Nanobody design against a YlxP-like protein

The target was a bacterial YlxP-like protein, possibly a single domain of it. The site spanned a helix and a neighbouring strand, with hydrophobic side chains lying among charged and polar ones.

Target sequence: MIVGIANIKLKFFTPHSLKEKRQIVKSLISKIMQHNVSVAEVGENDKWQLCELGIAAVGSDKKIVDSTFNSILKQIEQDGRAEIIDINIEIL

Starting nanobody: QVQLQESGGGLVQPGGSLRLSCAASGSNLDAILRGWYRQDPGKGRELVALIFEEGPRIYAGSVKGRFTISRDNAKNTVYLEMSSLKPEDTAVYYCNAHPGPPGKGVGKFWGQGTQVTVSS

Backbone model:
Amino acid sequence: MIVGIANIKLKFFTPHSLKEKRQIVKSLISKIMQHNVSVAEVGENDKWQLCELGIAAVGSDKKIVDSTFNSILKQIEQDGRAEIIDINIEIL
Amino acid sequence: QVQLQESGGGLVQPGGSLRLSCAASGSNLDAILRGWYRQDPGKGRELVALIFEEGPRIYAGSVKGRFTISRDNAKNTVYLEMSSLKPEDTAVYYCNAHPGPPGKGVGKFWGQGTQVTVSS
Repeated sequence: MIVGIANIKLKFFTPHSLKEKRQIVKSLISKIMQHNVSVAEVGENDKWQLCELGIAAVGSDKKIVDSTFNSILKQIEQDGRAEIIDINIEIL
Repeated sequence: QVQLQESGGGLVQPGGSLRLSCAASGSNLDAILRGWYRQDPGKGRELVALIFEEGPRIYAGSVKGRFTISRDNAKNTVYLEMSSLKPEDTAVYYCNAHPGPPGKGVGKFWGQGTQVTVSS
């Protein structure tokens, strides 16, 4: 059993308020959850241009966990509402 | 310990091109080359480009369409092809790596950096 953790820092271009940012974040979290992972906003909650997501994935091997994170990264990029400005990935 | 060596920086005119290289040596089986960051004096490091094995390539918005990241696994080297360079691209460029084996440490490994200067 392999557990992976990802911290992803995001910057948003369009929101004019915390309410608008939180709607985008909620939408992204909903899409990310479809990958059968645990995901939450873990930082920058009071900033309307910034967000930090924490993601945990479980797989039978490292390749499966890596594939899950790669799919999530592609999804965030294709969504287009946020720019990825930093990532840290750790395999436990 | 893994050692990261950046090369390919220099002085170039606006609109010019450079290719940066980052080679890992030593016990590099313990490190995954990840990408490039850059830093102006007195500022924090900002993401430029990341490459994931069998995964996406990710670029900062300011460099999309101008920079290309690639990897040569046989040489254990990551490249940054920079074109249409602007004065705003002037910075020290660092490559980074993450620990490879599970549970074998935390954080990022950095090279010593290579200076890129874009000026007329």

All structures and binding effects described here were computed, and none was measured. Numbering is sequential along each chain and follows no antibody scheme. Each step mutated the parent, meaning the best nanobody so far, and was compared with it.

Step 1 was I58F in CDR2, where the binder's Ile58 packed against the target's Leu73 and Ile84. The variant came out far behind in the prediction. No reliable pose was found, perhaps because the ring did not fit the starting arrangement.

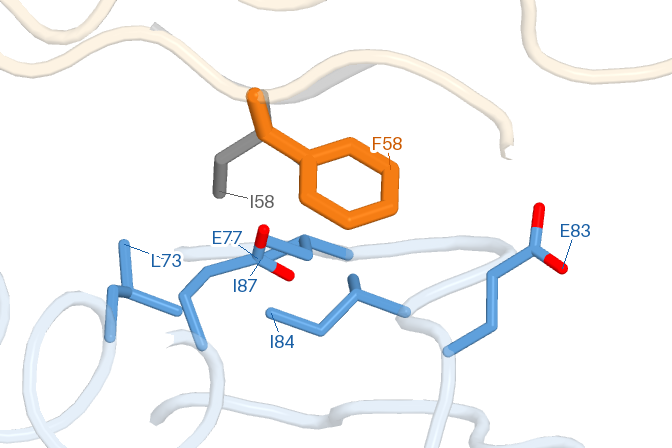
I58F laid onto the parent's pose near Leu73 and Ile84, with the old side chain gray, the new one orange and target residues blue. These views use one predicted model apiece and draw its polar contacts as dashes; the text goes by what most predictions agree on, which may be fewer bonds.

Step 2 combined F52N/E53Y/P102V. In CDR2, Phe52 lay against the target's Leu73, Ile87 and Ile89, and the Glu53 backbone hydrogen-bonded to its Asn70; Pro102 in CDR3 rested on its Ile91. The modelled interaction got weaker. Asn52 hydrogen-bonded to Asn70, while Tyr53 and Val102 made no lasting contact. Uncovering the hydrophobic patch was a plausible cost, though no mutation was isolated.

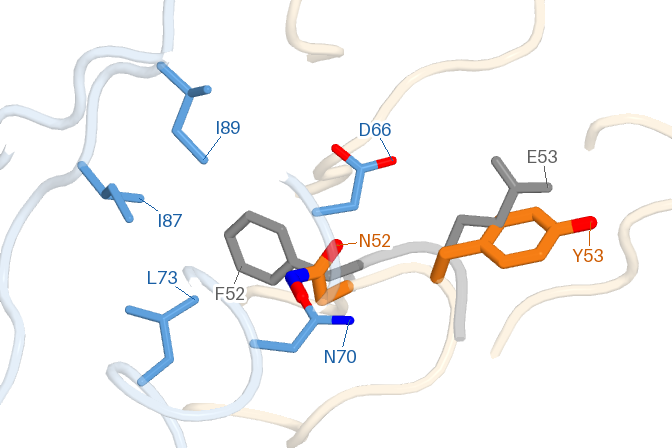
F52N and E53Y with the target's Asn70, Leu73, Ile87 and Ile89.

Step 3 tried I58L, at the isoleucine between the target's Leu73 and Ile84. It was predicted to weaken binding greatly, and the complex could not be placed with confidence. Leucine differs only in branching, so the starting pose seemed sensitive to shape here.

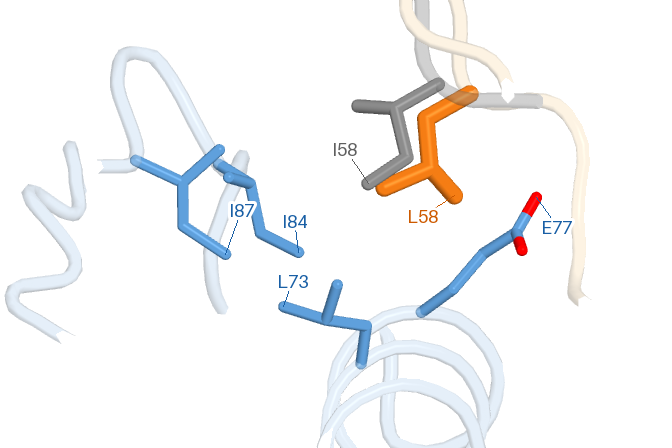
I58L near the target's Leu73, Glu77, Ile84 and Ile87.

Step 4 was G55I/P102W/G103F. Gly55 in CDR2 grazed the target's Asn70, while in CDR3 Pro102 packed on its Ile91 and Gly103 formed a backbone-to-backbone hydrogen bond with that residue. The variant scored far below the parent and had no dependable pose. Glycine and proline often set loop shape, so bulky replacements may have distorted the loops.

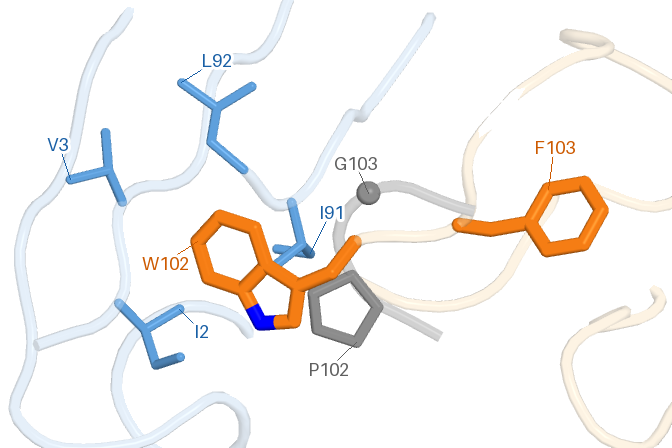
P102W and G103F laid onto the parent's pose near the target's Ile2, Val3, Ile91 and Leu92.

Step 5 made H98Q in CDR3, where the histidine only brushed the target's Ile87, Asn88 and Ile89. This was predicted to strengthen binding, and the variant became the parent. Gln98 packed on Ile89 and hydrogen-bonded to its backbone, and the binder's Lys108 gained a hydrogen bond to Asn88. The flexible amide probably reached the strand's backbone more easily than the ring had.

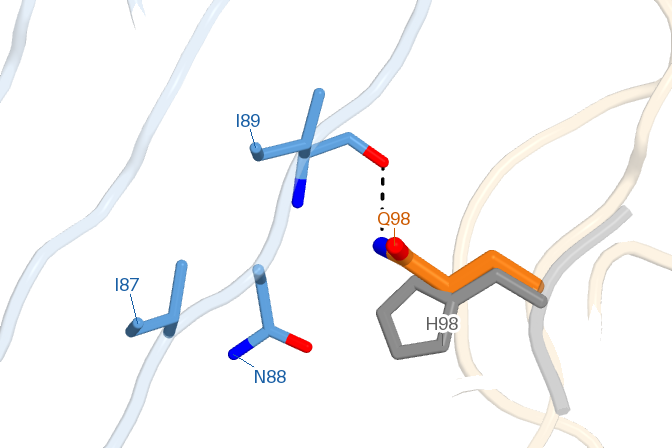
H98Q beside the target's Ile87, Asn88 and Ile89.

Step 6 introduced E54Y in CDR2, where the glutamate now hardly touched the target's Asn70. It came out behind in the prediction. Tyr54 made equally little contact, and the binder's Lys108 lost its hydrogen bond to Asn88. In this pose the ring apparently had nothing to lie against.

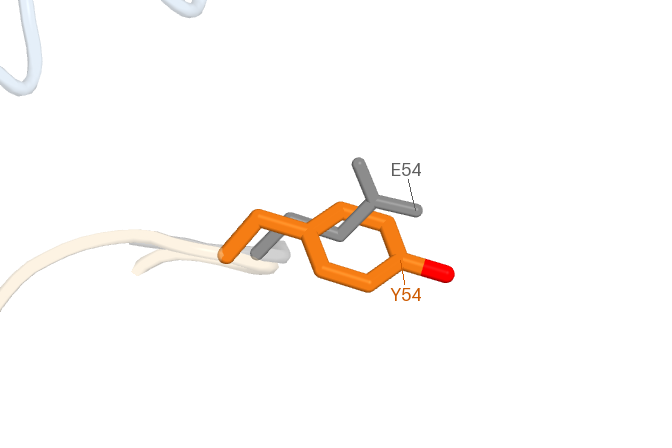
E54Y, with no target residue close enough to be drawn.

Step 7 joined F52D/E54I/V106S. Phe52 covered the target's Leu73, Ile87 and Ile89, Glu54 skimmed its Asn70, and Val106 in CDR3 packed on its Glu90. The set was predicted to be harmful. The pose shifted, with Asp52 hydrogen-bonding to Asn70, Ser106 to the Ile91 backbone, and Ile54 finding no steady partner. The binder's Leu50 also left Ile87. As in step 2, polar contacts may have been poor compensation for hydrophobic packing.

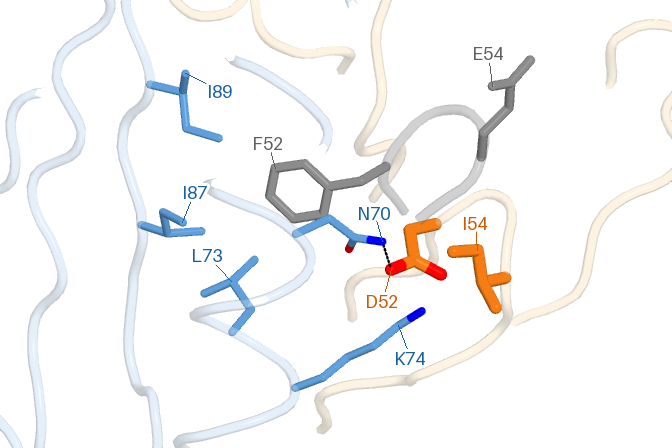
F52D and E54I with the target's Asn70, Leu73, Ile87 and Ile89.

Step 8 was E54Y/I58F/K104H. Glu54 lay at the fringe of the target's Asn70, Ile58 now packed on its Glu77 and Ile84, and Lys104 in CDR3 had no steady contact. The variant scored above the parent and replaced it. In a shifted pose, Tyr54 packed on the target's Lys62 and Lys63 and made a backbone hydrogen bond to Asp66, while Phe58 spanned Leu73, Lys74, Glu77 and Ile84. Framework Leu47 paired backbone to backbone with Ile84, and His104 stayed clear of the target.

Each aromatic mutation had been predicted to hurt on its own, although I58F had been tried only before H98Q. The new pose probably gave both rings a surface to pack on, but this step could not divide the credit among its mutations.

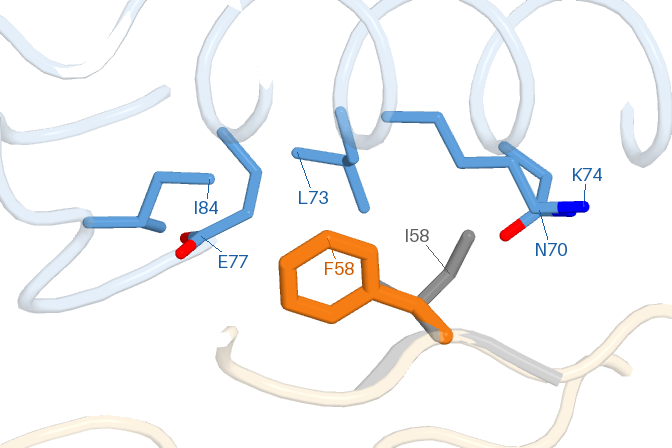
I58F among the target's Leu73, Lys74, Glu77 and Ile84, with the old binder laid onto the new pose.

Step 9 tested F58Q, replacing the ring that lay across the target's Leu73, Lys74, Glu77 and Ile84. The modelled interaction got much weaker. Gln58 reached only Leu73, and the binder's Leu47 lost its backbone pairing with Ile84. This suggested that the shifted pose needed a broad hydrophobic side chain bridging helix and strand.

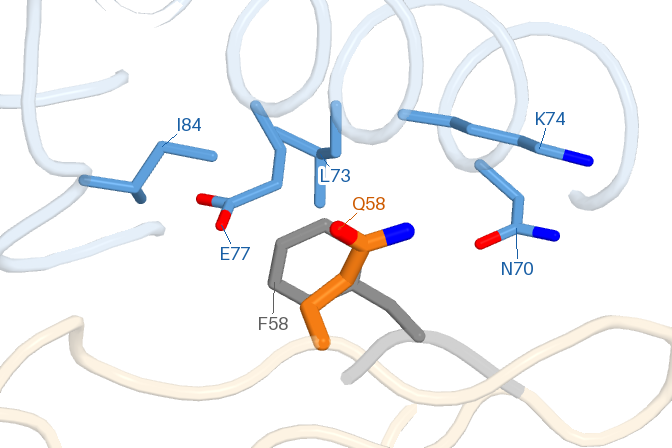
F58Q with the target's Leu73, Lys74, Glu77 and Ile84.

Step 10 combined Y54S/G105Y/K108E. Tyr54 packed on the target's Lys62 and Lys63, with a backbone hydrogen bond to Asp66. In CDR3, Gly105 had no steady contact, and Lys108 formed a salt bridge with the target's Asp86 while also contacting Ile87 and Asn88. The combination was predicted to weaken binding. Ser54 added a hydrogen bond to Asp66 but left Lys62, Tyr105 found no partner, and Glu108 put a negative charge beside Asp86. Repulsion, loss of the ring, or both could have been responsible.

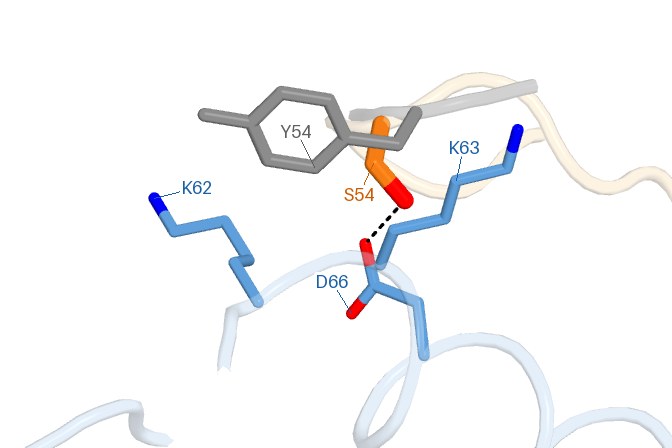
Y54S near the target's Lys62, Lys63 and Asp66.

Step 11 made P56D in CDR2, where the proline packed on the target's Asp66 and Asn70. It came out ahead in the prediction and was carried forward. Asp56 itself only grazed Asp66, Ser67 and Asn70. Around it, the binder's Glu53 gained a salt bridge with Lys62 and the Arg57 backbone hydrogen-bonded to Asn70, while Glu53 and Tyr54 lost their backbone bonds to Asp66. Removing the rigid proline may have let the loop settle differently against the helix.

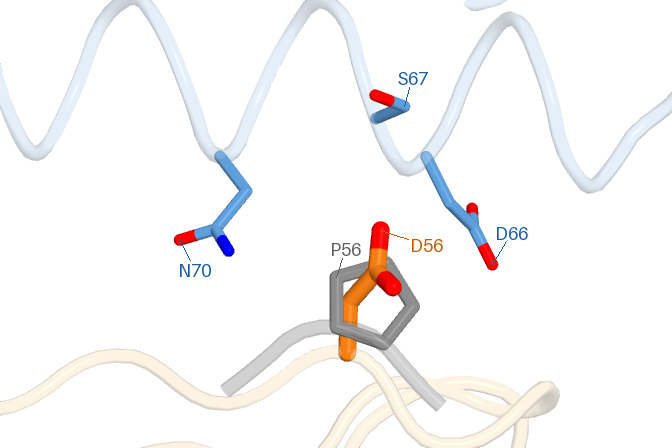
P56D beside the target's Asp66, Ser67 and Asn70.

Step 12 was Y54E, restoring the original residue where tyrosine packed on the target's Lys62 and Lys63. The variant scored far below the parent. Glu54 still touched both lysines and added a backbone hydrogen bond to Asp66, but formed no salt bridge. Elsewhere the binder's Leu33 left Ile89, and Gln98 lost a hydrogen bond to the Ile87 backbone. The lysines' long hydrocarbon stems seemed to suit a ring better than an opposite charge.

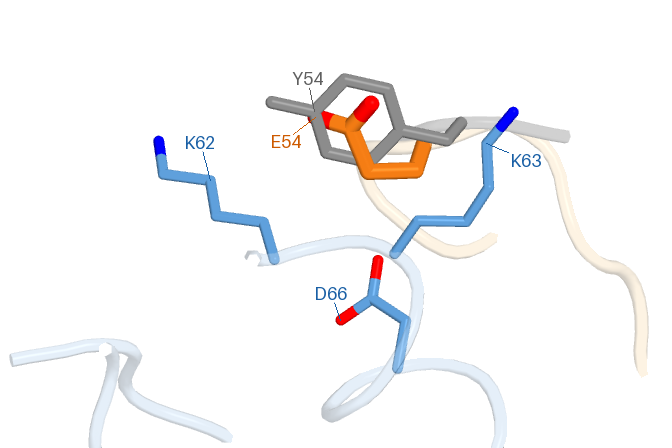
Y54E with the target's Lys62, Lys63 and Asp66.

Step 13 tried Y54Q at the same tyrosine, which rested on the target's Lys62 and Lys63. It was predicted to be very harmful. The pose moved, leaving Gln54 just touching Ser67. The binder's Asp56 gained bonds to Asn70 and Lys74, but Arg57 and Gly61 lost backbone hydrogen bonds to the helix. The tyrosine had probably helped hold the loop in place.

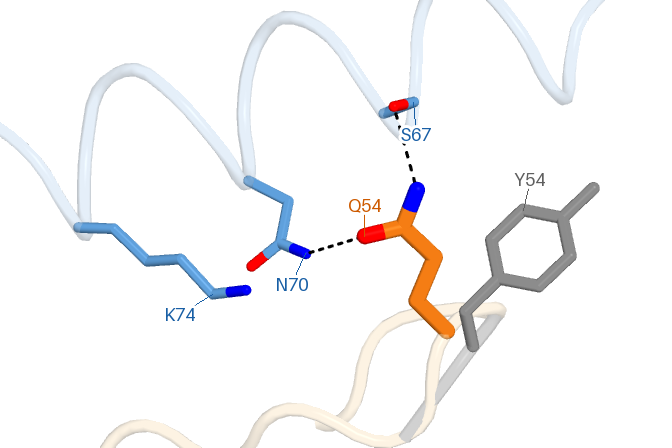
Y54Q near the target's Ser67, Asn70 and Lys74, with the old binder laid onto the new pose.

Step 14 was I32L/R57T/G100E. Ile32 in CDR1 packed on the target's Ile89, the Arg57 backbone in CDR2 hydrogen-bonded to its Asn70, and Gly100 in CDR3 had no steady contact. Predicted binding was about unchanged, so the parent stayed. Leu32 lost the Ile89 contact, Glu100 packed on Lys62, and Thr57 kept the hydrogen bond, as a backbone interaction would allow.

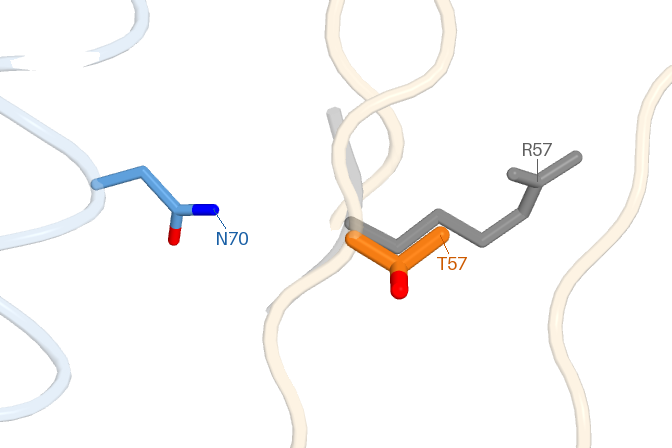
R57T beside the target's Asn70.

Step 15 took I32L alone, changing the residue that touched the target's Ile89. It was predicted to be harmless but no improvement, and was not kept. Leu32 again made no lasting contact. The binder's Leu33 and Phe52 also covered Ile89 in the parent, which may have made this contact dispensable.

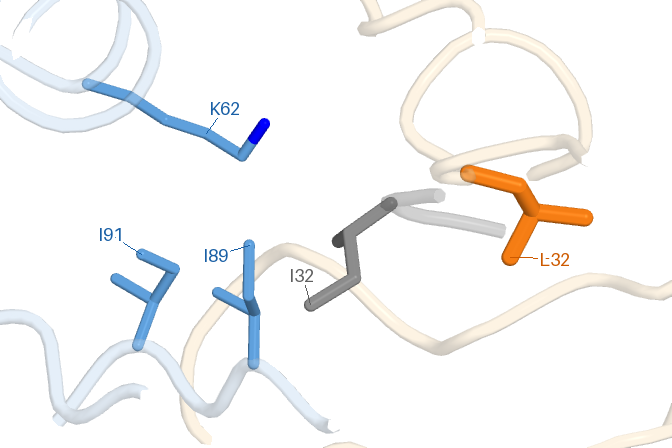
I32L with the target's Lys62, Ile89 and Ile91.

Step 16 made K108R. The lysine formed a salt bridge with the target's Asp86, hydrogen-bonded to the Ile87 backbone and packed on Asn88. The variant scored about level with the parent, which was retained. Arg108 reproduced all these contacts, suggesting that either long, positive side chain would serve.

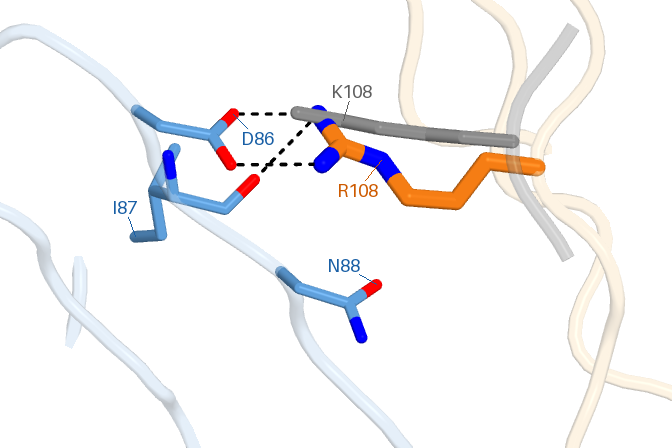
K108R beside the target's Asp86, Ile87 and Asn88.

Step 17 tested Y54L, replacing the ring on the target's Lys62 and Lys63. The modelled interaction became far weaker. Leu54 reached only Lys63, and the binder's Arg57 lost its hydrogen bond to Asn70. Hydrophobicity alone was apparently insufficient, and tyrosine's length and flat face probably mattered.

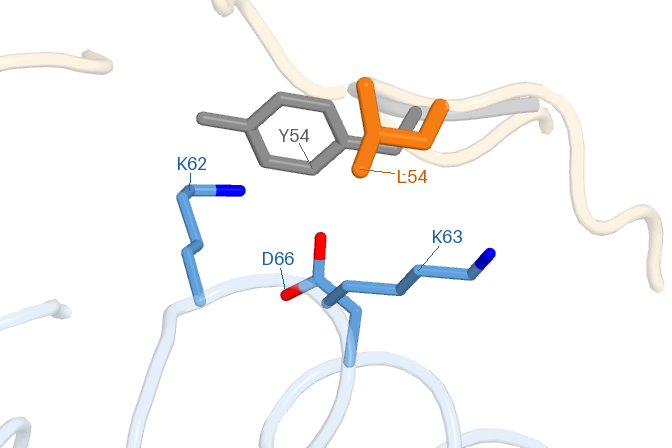
Y54L near the target's Lys62, Lys63 and Asp66.

Step 18 combined D56N/Y59F/G103D. In CDR2, Asp56 brushed the target's Asp66, Ser67 and Asn70, and Tyr59 grazed its Glu77; Gly103 in CDR3 no longer had a steady contact. The variant came out behind in the prediction. Asn56 hydrogen-bonded to Ser67 and packed on Asn70, while Phe59 and Asp103 added nothing. The binder's Arg57 lost its bond to Asn70, but the contacts did not clearly explain the decline.

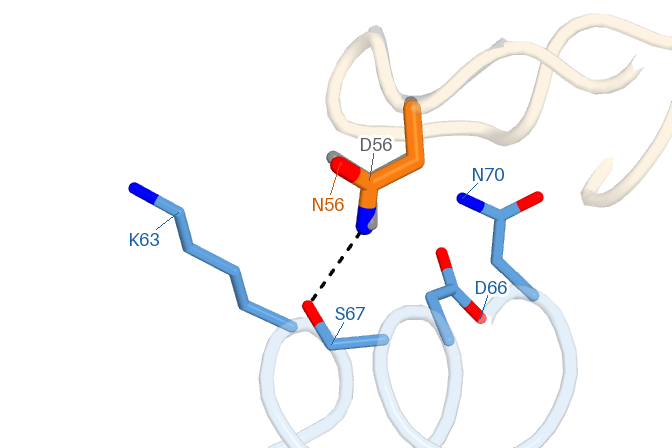
D56N with the target's Lys63, Asp66, Ser67 and Asn70.

The best design was the one from step 11, carrying E54Y/P56D/I58F/H98Q/K104H. It came out far ahead of the starting nanobody in the prediction, with a confidently modelled interface.

Final nanobody: QVQLQESGGGLVQPGGSLRLSCAASGSNLDAILRGWYRQDPGKGRELVALIFEYGDRFYAGSVKGRFTISRDNAKNTVYLEMSSLKPEDTAVYYCNAQPGPPGHGVGKFWGQGTQVTVSS

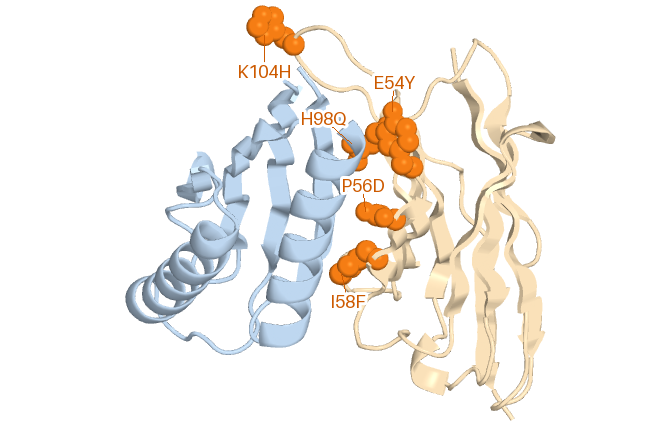
The whole final complex, with the target pale blue, the binder pale orange and side chains that differ from the start as orange spheres.

The predictions favored a binder that held both the helix and the strand. On the helix side they favored aromatic rings: Tyr54 on the target's Lys62 and Lys63, and Phe58 across its Leu73, Lys74, Glu77 and Ile84. Both were helpful only in the shifted pose. Phe52, over the target's Leu73 and Ile89, also appeared worth keeping, though it was only changed alongside other residues. Position 56 did better with aspartate than proline, probably through loop shape.

Along the strand, the predictions favored Gln98 hydrogen-bonding to the backbone of the target's Ile87 and Ile89, and lysine or arginine at 108 facing its Asp86. Framework Leu47 and Tyr37 added hydrogen bonds to the target's Ile84 and Asp86. Positions 32 and 57 tolerated the substitutions tried. In the final pose, the predictions argued against glutamate, glutamine or leucine at 54 and glutamine at 58. Evidence from combined mutations also cautioned against small polar residues at 52, a negative charge at 108, and bulky replacements for the loop glycines and proline at 55, 102 and 103.